The target was a thioredoxin family protein from Sulfurovum.

Target sequence: MKLFLISILFIGTLFATDAKEAAEKLDVESNFATALKKARSEKKMLVMVIVKKGCRWCDKMVYGTLVEPEVKEALKNYVTLIVDKDDAYPNVFKEDFFPSIFYIDQNSQKNVYENVGYIGKKCFLNDLRESLKTRDELFR

Starting minibinder sequence: QPRSREERRRRLRIFIRNALRYSQIDGDEDAEEEQDESYNGSPYFSPSSPEYQELRREVLEELQ

The predicted pose of the binder on its target:
């Protein structure tokens, strides 16, 4: 009797490939303005992962690559942000292919590196290092 | 409206590079075709398009 009602309530969650839910589960930011302020305060680059609802490859990025222990450790040196394509963030970062990832200098707000589509752990770890090298070359 | 052809070509090149690196480094040989379905069916992002294959040759050469 009571268990039957609980089962009905779970049906709706299957369709919530939701940027806010992903950010909460990964303990990362979900608001661009807030994330940028934190990145500036902590003197860290901003890594913005842009997703859309119902995106299979976005799920693989946020619940596959980003949950890997080695990736989570590396991301401690960045402020990570997950947003939906329709969330509020600068128009220069609005794209039409998902997932998309921008590596942003927190002081200038300019991206220094960019990914299009899903990437795996090893490639993502390499790109994190390359984005920092590129930022240091451009803004030291 | 889609972005300019030049902007789509630039992003297509980044996608191809990521897919090829992912296949070679992370061991998923089908990554290139699997992701094609997530991008609106645009001719520029189809592996069968001439522009895709031209860019793919260029990216492969750079990765070697």
């Amino acid at each position: 009797m009571k268990l039957f009602l609980i089962s009905i309530l779970f049906i709706g969650t299957l369709f919530a490939t939701d940027a806010k839910e992903a950010a909460e589960k990964l303990d990362v930011e979900s608001n661009f303005a807030t994330a940028l302020k934190k990145a500036r305060s902590e003197k860290k680059m901003l890594v913005m992962v842009i997703v859309k609802k119902g995106c299979r490859w976005c799920d693989k990025m946020v619940y596959g690559t980003l949950v890997e222990p080695e990736v989570k450790e590396a991301l401690k040196n960045y402020v990570t942000l997950i947003v939906d394509k329709d969330d509020a963030y600068p128009n220069v970062f609005k794209e039409d292919f998902f997932p998309s990832i921008f590596y942003i200098d927190q002081n200038s707000q300019k991206n220094v590196y960019e990914n299009v589509g899903y990437i795996g752990k090893k490639c993502f770890l390499n790109d994190l290092r390359e984005s920092l090298k590129t930022r240091d070359e451009l803004f030291r | 409206q889609p972005r300019s052809r030049e902007e789509r070509r630039r992003r297509l090149r980044i996608f191809i590079r990521n897919a090829l690196r992912y296949s070679q480094i992370d061991g998923d040989e089908d990554a290139e075709e699997e992701q094609d379905e997530s991008y609106n069916g645009s001719p520029y992002f189809s592996p069968s398009s001439p522009e895709y294959q031209e860019l793919r040759r260029e990216v492969l050469e750079e990765l070697q």

All structures and binding effects described here were predicted by computer, not measured in experiments.

The first design carried Arg10Ile, in helix 1 of the binder, and ranked about level with the starting sequence. The arginine had formed a salt bridge with target Glu114, whereas isoleucine found no lasting partner. Elsewhere, binder Tyr44 came to rest against target Phe97. The bridge was apparently either dispensable or offset by other adjustments. The starting sequence remained the working design, the one to which new edits were applied.

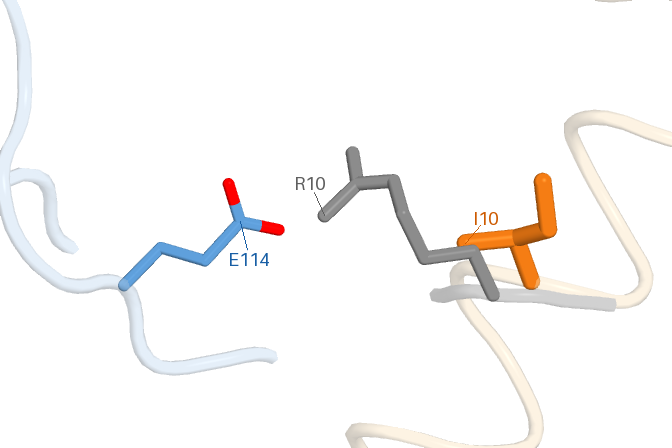
Arg10Ile beside target Glu114, with the old side chain in gray, the new one in orange and the target in blue. Each close-up shows one of several predicted models, with close polar atoms joined by dashes; a bond that most other predictions lack is treated as absent in the text.

Asn18Ile and Asp26Met in helix 1, combined with Glu34Trp in helix 2, ranked far lower. Binder Asn18 had hydrogen-bonded to the backbone of target Val116, while the other two positions had met target Gly120 and Trp57, respectively. With these polar side chains made hydrophobic, the binder could not be placed reliably on the target, so the loss could not be traced to one edit. All were discarded.

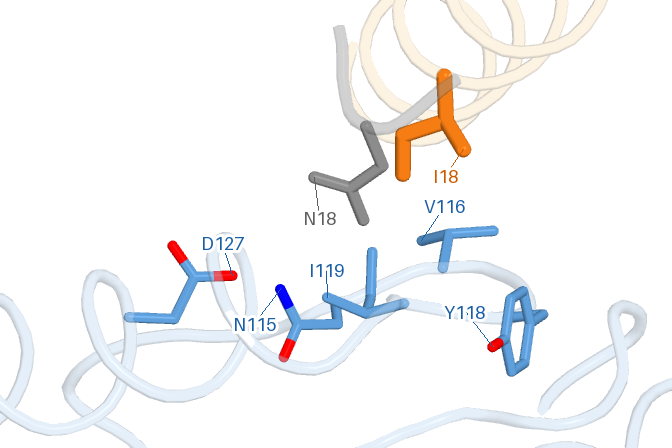
Asn18Ile with target Asn115, Val116, Tyr118, Ile119 and Asp127.

Tyr22Gln, in helix 1, was predicted to be advantageous. The tyrosine had hydrogen-bonded to target Lys60 and leaned on Tyr118 and Gly120. Glutamine instead bonded to the backbone of target Tyr118 and Gly120, nestling against Tyr118, Ile119 and Cys123. Its flexible amide can both donate and accept hydrogen bonds, which probably suited this exposed backbone better than a bulky ring did. The edit entered the working design.

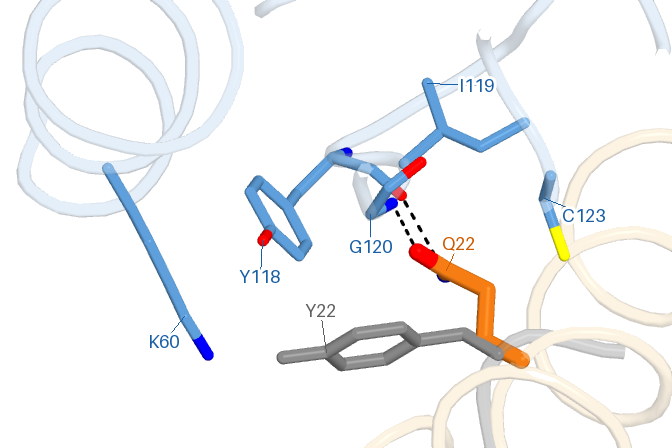
Tyr22Gln among target Lys60, Tyr118, Ile119, Gly120 and Cys123.

With the loop edit Tyr44Gly, predicted affinity was essentially unchanged. Glycine gave up the tyrosine's hydrogen bond to target Asp96 and its packing against Asp96 and Phe97, suggesting that contacts can look useful yet contribute little. The working design kept its tyrosine.

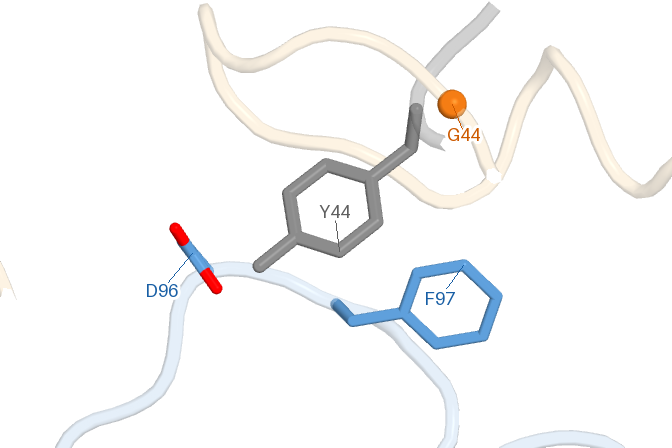
Tyr44Gly beside target Asp96 and Phe97.

Ile25Glu, in helix 1, was predicted to be tolerated, without a gain. Isoleucine had lain against target Lys122 and Cys123, which glutamate only grazed. Close hydrophobic packing therefore seemed unnecessary at this position. The working design stayed as it was.

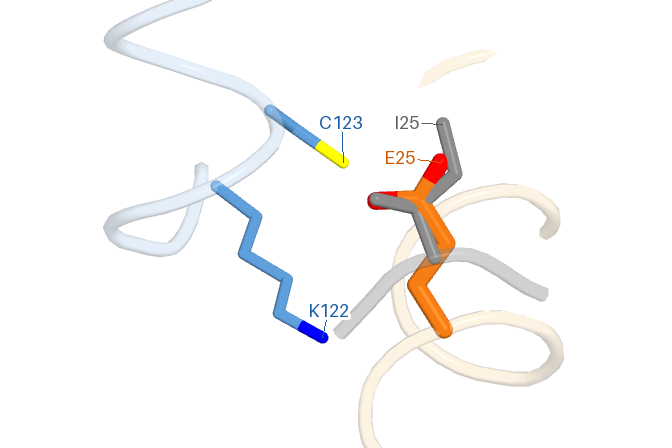
Ile25Glu next to target Lys122 and Cys123.

The loop edit Phe45Ala left the ranking about the same. The binder's ring had touched target Phe97, and the much smaller alanine made no persistent contact. This aromatic pairing appeared to add little, and the edit was not retained.

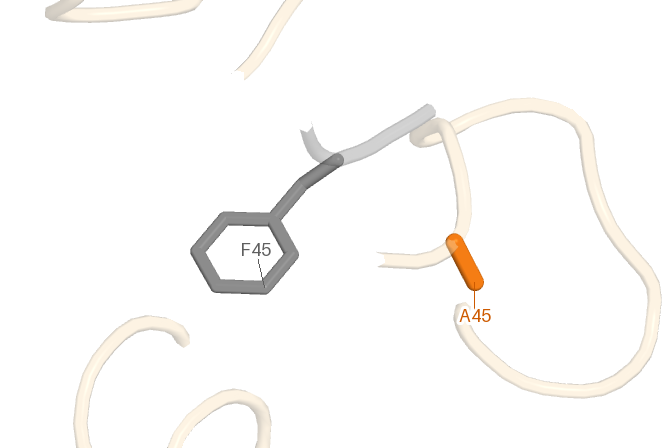
Phe45Ala, with the old binder overlaid on the new pose and no target residue near enough to draw.

A design joining Asp28Gly in a loop with Glu37Tyr and Ser38Pro in helix 2 was comparable to the working design by the score. Glycine lost a salt bridge to target Lys60, while proline settled against target Phe97 and tyrosine brushed it. The binder also shifted, and its Gln22 lost the hydrogen bond to the backbone of target Tyr118. Gains and losses may have cancelled, and none of the edits was kept.

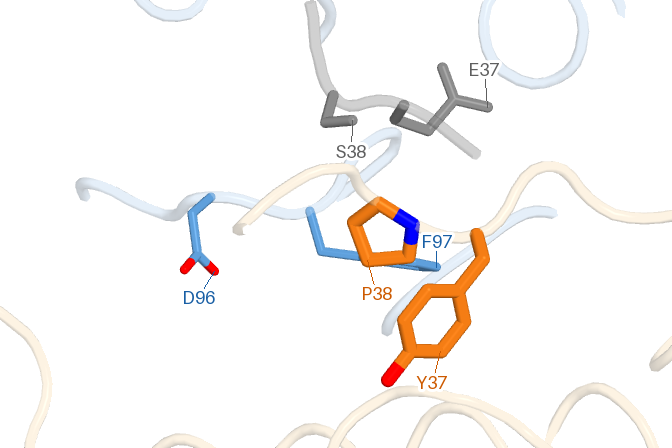
Glu37Tyr and Ser38Pro near target Asp96 and Phe97, with the old binder overlaid on the new pose.

Arg11Lys, in helix 1, made little difference to predicted affinity. Arginine had formed salt bridges with target Glu95 and Glu114 and a hydrogen bond with Ser100. Lysine paired with target Glu95 and Asp96 and still touched Val116, although binder Arg3 lost its own bridge to Glu95. This acidic patch seemed to accept either positive side chain. Arginine stayed.

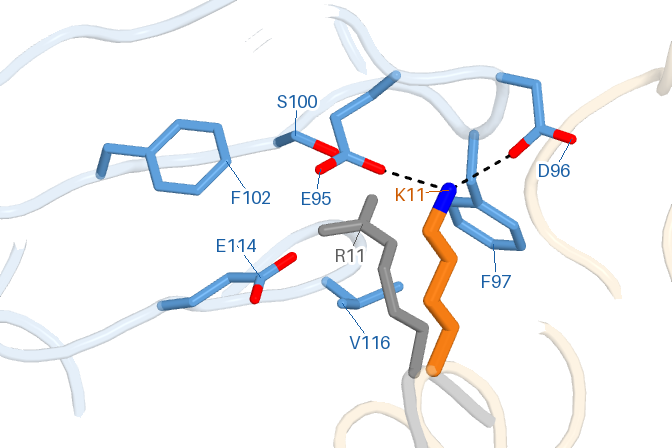
Arg11Lys amid target residues including Glu95, Asp96, Ser100, Glu114 and Val116.

Gln35Met in helix 2, together with Pro47Ile in a loop, ranked higher. Glutamine had touched target Trp57 and Phe97, whereas methionine lay against Phe97 alone. Neighboring binder Glu34 gained packing with target Trp57, Phe97 and Gly117, while binder Phe45 left Phe97. Position 47 had no regular target contact before or after. Methionine's pliable, nonpolar chain plausibly suited the aromatic surface, but an indirect effect of replacing the loop proline could not be excluded. Both edits were carried forward.

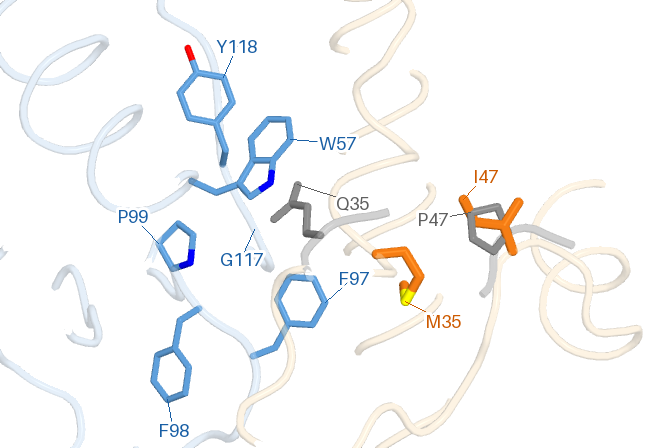
Gln35Met and Pro47Ile with target Trp57, Phe97, Phe98, Pro99, Gly117 and Tyr118.

Tyr44Gly was then applied to the updated working design and again ranked about level. Here the tyrosine only skimmed target Asp96, so there was little contact for glycine to lose. The edit was left out.

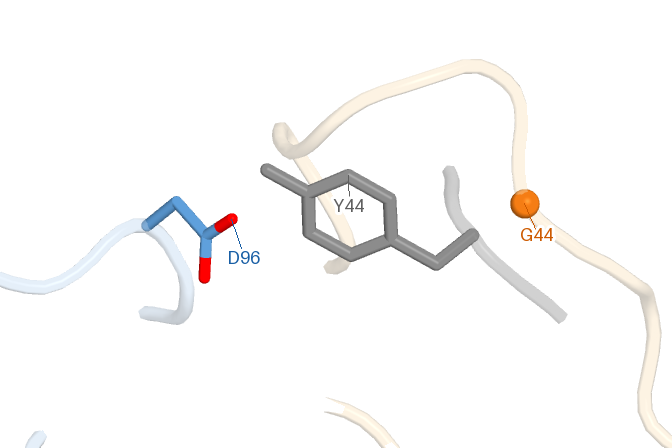
Tyr44Gly near target Asp96.

Ile14Met and Asn18His in helix 1, with Asn40Tyr in a loop, were predicted to be severely damaging. Binder Ile14 had rested on target Glu114, Asn115 and Val116, and binder Asn18 had made glancing contacts nearby. Binder Asn40 had touched target Phe98 and shared a backbone hydrogen bond with target Asp96. The replacements may have crowded these sites, but the modelled complex was too uncertain to show it. The working design was unchanged.

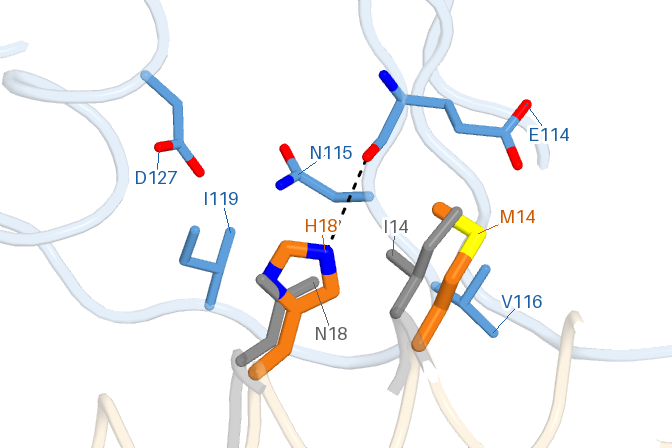
Asn18His and Ile14Met with target Glu114, Asn115, Val116, Ile119 and Asp127.

Pairing Asn18His with Asp26Val, both in helix 1, also gave much lower predicted affinity. Histidine pressed against target Asn115 and Ile119, which asparagine had only brushed. Valine lost the aspartate's hydrogen bond to the backbone of target Lys122, and binder Glu34 came away from target Phe97. Either edit could have been responsible, and both were dropped.

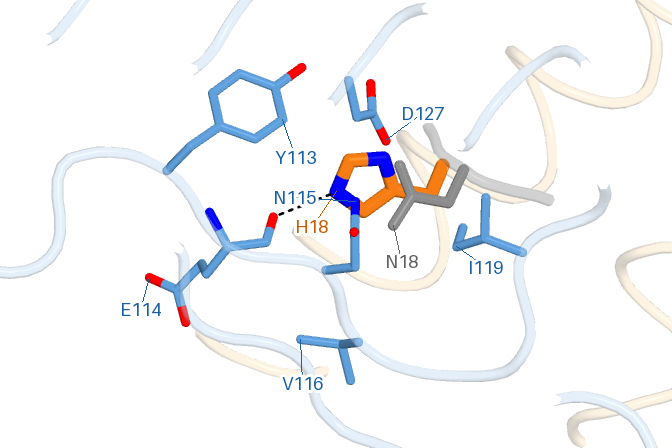
Asn18His among target Tyr113, Glu114, Asn115, Val116, Ile119 and Asp127.

Asn18Ile on its own was inferior by the score. Like histidine, isoleucine made fuller contact with target Asn115 and Ile119, so closer packing did not ensure a higher rank. A likely reading is that this spot, close to the target's backbone, preferred a compact amide to a branched hydrophobic group. Asparagine was retained.

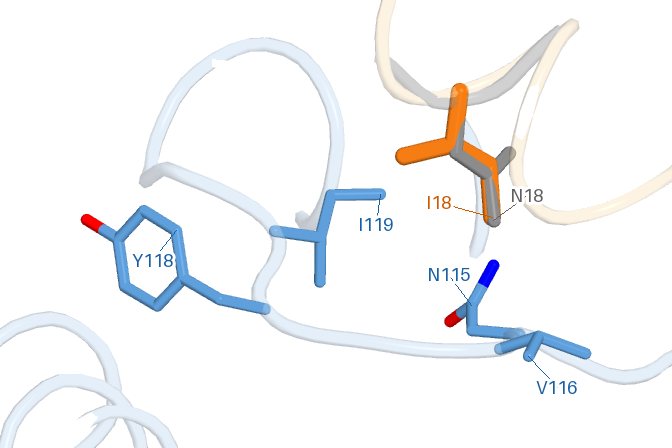
Asn18Ile beside target Asn115, Val116, Tyr118 and Ile119.

The next design combined the loop edits Arg3Lys and Phe45Pro with Ile25Glu in helix 1, and its predicted affinity was higher. Lysine preserved the hydrogen bond to the backbone of target Lys94 and the salt bridge to Glu95, and added packing against Glu95. The new glutamate touched target Cys123, while proline stayed off the interface. Elsewhere, binder Arg8 gained a salt bridge to target Asp96, binder Arg21 bonded to the backbone of target Cys123, and binder Asp26 settled against target Lys122. The benefit may have come from these scattered adjustments, and no single edit could be credited. All three joined the working design.

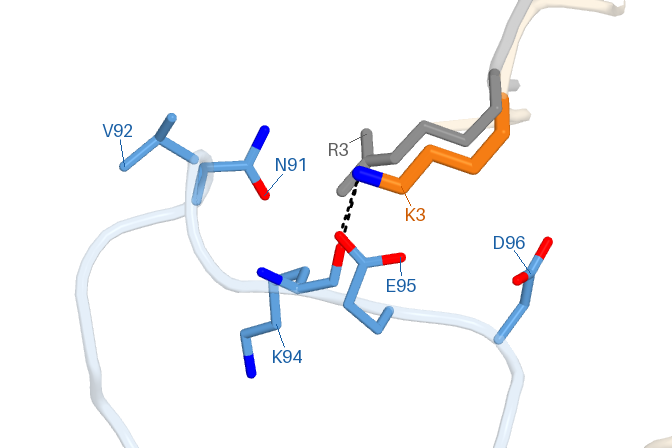
Arg3Lys with target Asn91, Val92, Lys94, Glu95 and Asp96.

Arg21Phe in helix 1 and Tyr39His in helix 2 together ranked far lower. Phenylalanine still touched target Cys123 but could reproduce neither the arginine's hydrogen bond to that residue's backbone nor its salt bridge to target Asp127. Histidine lost the tyrosine's contact with target Lys52. The binder moved, breaking the links from its Lys3 and Arg8 to target Lys94 and Asp96, respectively. Loss of a polar anchor was a plausible cause, though neither edit was tested alone. Both were rejected.

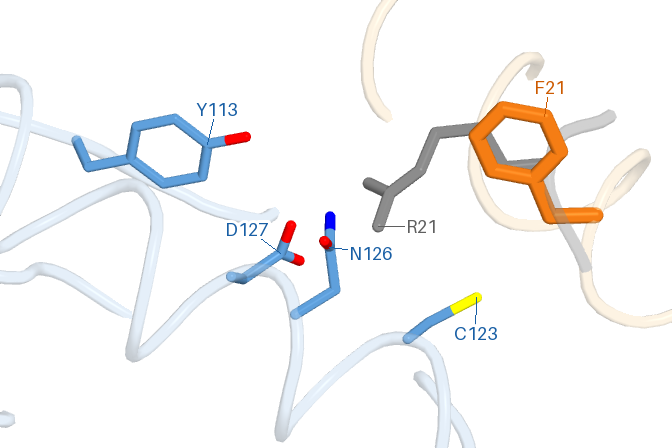
Arg21Phe near target Tyr113, Cys123, Asn126 and Asp127.

A design with Arg10Trp and Asp26Gln in helix 1 and Tyr44Asp in a loop was greatly inferior by the score. Tryptophan forfeited the salt bridge to target Glu114, and glutamine traded packing on target Lys122 for faint contact with Gly120 and Lys121. The new aspartate lost the tyrosine's hold on target Asp96 and Phe97, and binder Lys3 also lost contacts. Removing contacts at binder positions 10 and 44 had been tolerated earlier, so the cause may have been the edit at 26, the tryptophan's bulk or added negative charge near target Asp96. Nothing was carried forward.

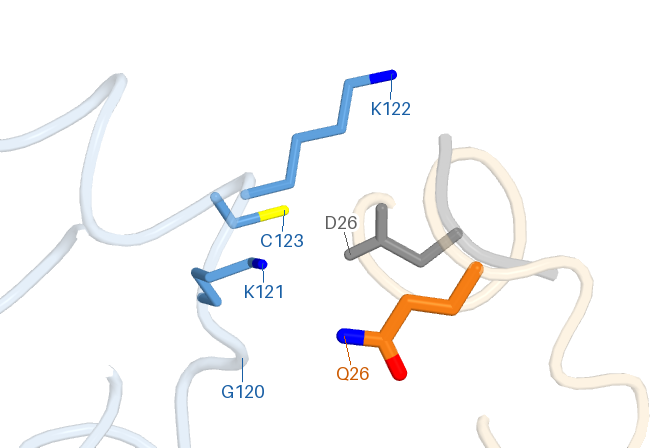
Asp26Gln beside target Gly120, Lys121, Lys122 and Cys123.

Ser38Thr in helix 2, Tyr44Trp in a loop and Glu61Arg in helix 3 produced a design that was superior by the score. Like tyrosine, tryptophan lay against target Asp96 and Phe97, but its hydrogen bond went to the backbone of Asp96. Threonine left target Phe97 and grazed Trp57, while position 61 remained off the interface. The larger indole ring may have fitted better, although its effect was not isolated and glycine had been tolerated there. This became the working design.

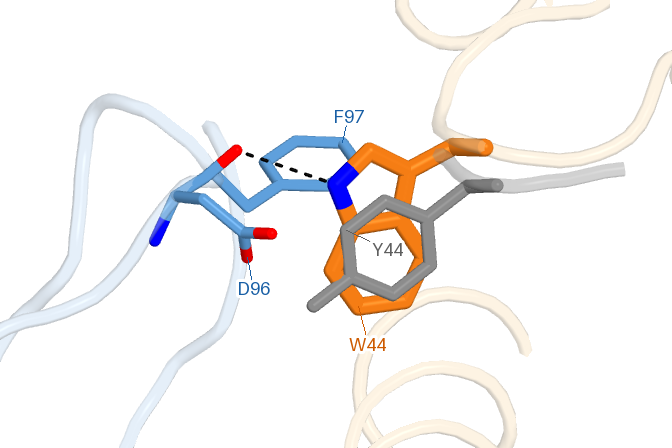
Tyr44Trp next to target Asp96 and Phe97.

Gln24Glu and Asp26Glu in helix 1, with Thr38Asp in helix 2, lowered predicted affinity. Position 24 had no stable target contact in either form. Binder Glu26 moved from target Lys122 to Gly120 and the backbone of Lys121, and binder Asp38 gained a salt bridge to target Arg56 and a hydrogen bond to Trp57. However, binder Arg21 and Glu34 lost their hydrogen bonds to the backbone of target Cys123 and Tyr118, respectively. Those losses may have outweighed the new contacts, and the edits were set aside.

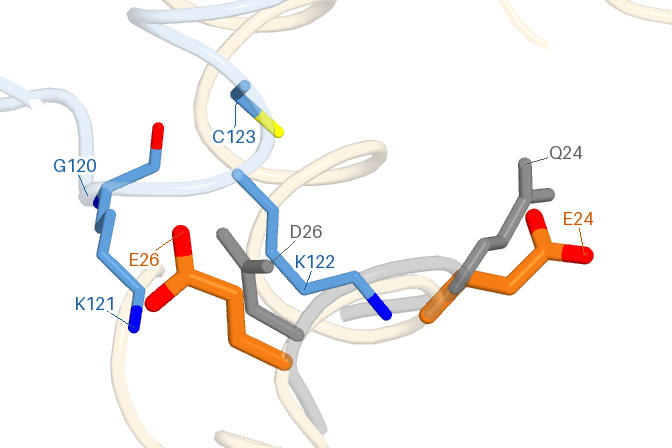
Asp26Glu and Gln24Glu with target Gly120, Lys121, Lys122 and Cys123.

The best design overall ranked far higher than the start and had a confidently predicted interface. It carried Arg3Lys, Tyr22Gln, Ile25Glu, Gln35Met, Ser38Thr, Tyr44Trp, Phe45Pro, Pro47Ile and Glu61Arg.

Final sequence: QPKSREERRRRLRIFIRNALRQSQEDGDEDAEEEMDETYNGSPWPSISSPEYQELRREVLRELQ

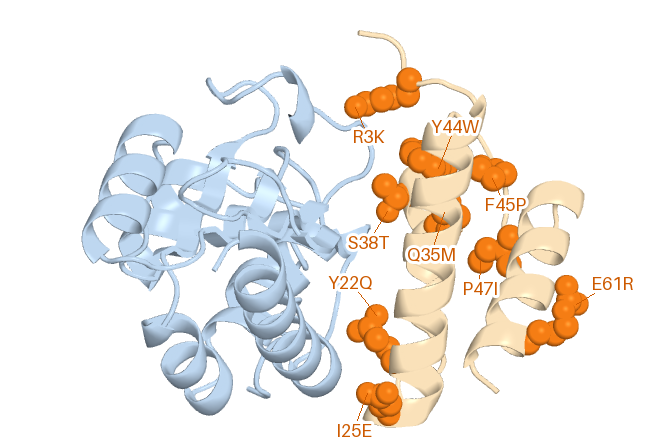
The whole final complex, with the target in pale blue, the binder in pale orange and side chains that differ from the start as orange spheres.

The predictions favored a binder that offered hydrogen bonds to the target's backbone from Tyr118 to Cys123. Glutamine at binder position 22 was the clearest case, being the only gain traced to a single edit. Binder Glu34 and Arg21 bonded to the same stretch, and the arginine also paired with target Asp127. Positive side chains at binder positions 3, 8, 10 and 11 matched target Glu95, Asp96 and Glu114, although the charge at 10 was dispensable and lysine could stand in at 11.

The favored design also covered the target's nonpolar surface. Binder Ile14 and Phe15 lay over target Val116, and binder Phe15, Met35, Tyr39 and Trp44 gathered around target Phe97, with the last two also bonding to nearby backbone. Binder Glu37 supplied an acidic partner for target Arg56. These preferences rested on modelled contacts and combined edits, so they were less certain.

The predictions argued against replacing binder Asn18: isoleucine ranked lower alone, and histidine appeared only in far lower-ranked combinations. More tentatively, they favored keeping binder Ile14, Arg21 and Asp26, whose replacements always ranked lower but always came with other edits. They gave no reward to extra packing or a new salt bridge when it came at the expense of the hydrogen bonds that Arg21, Gln22 and Glu34 made to the target's backbone.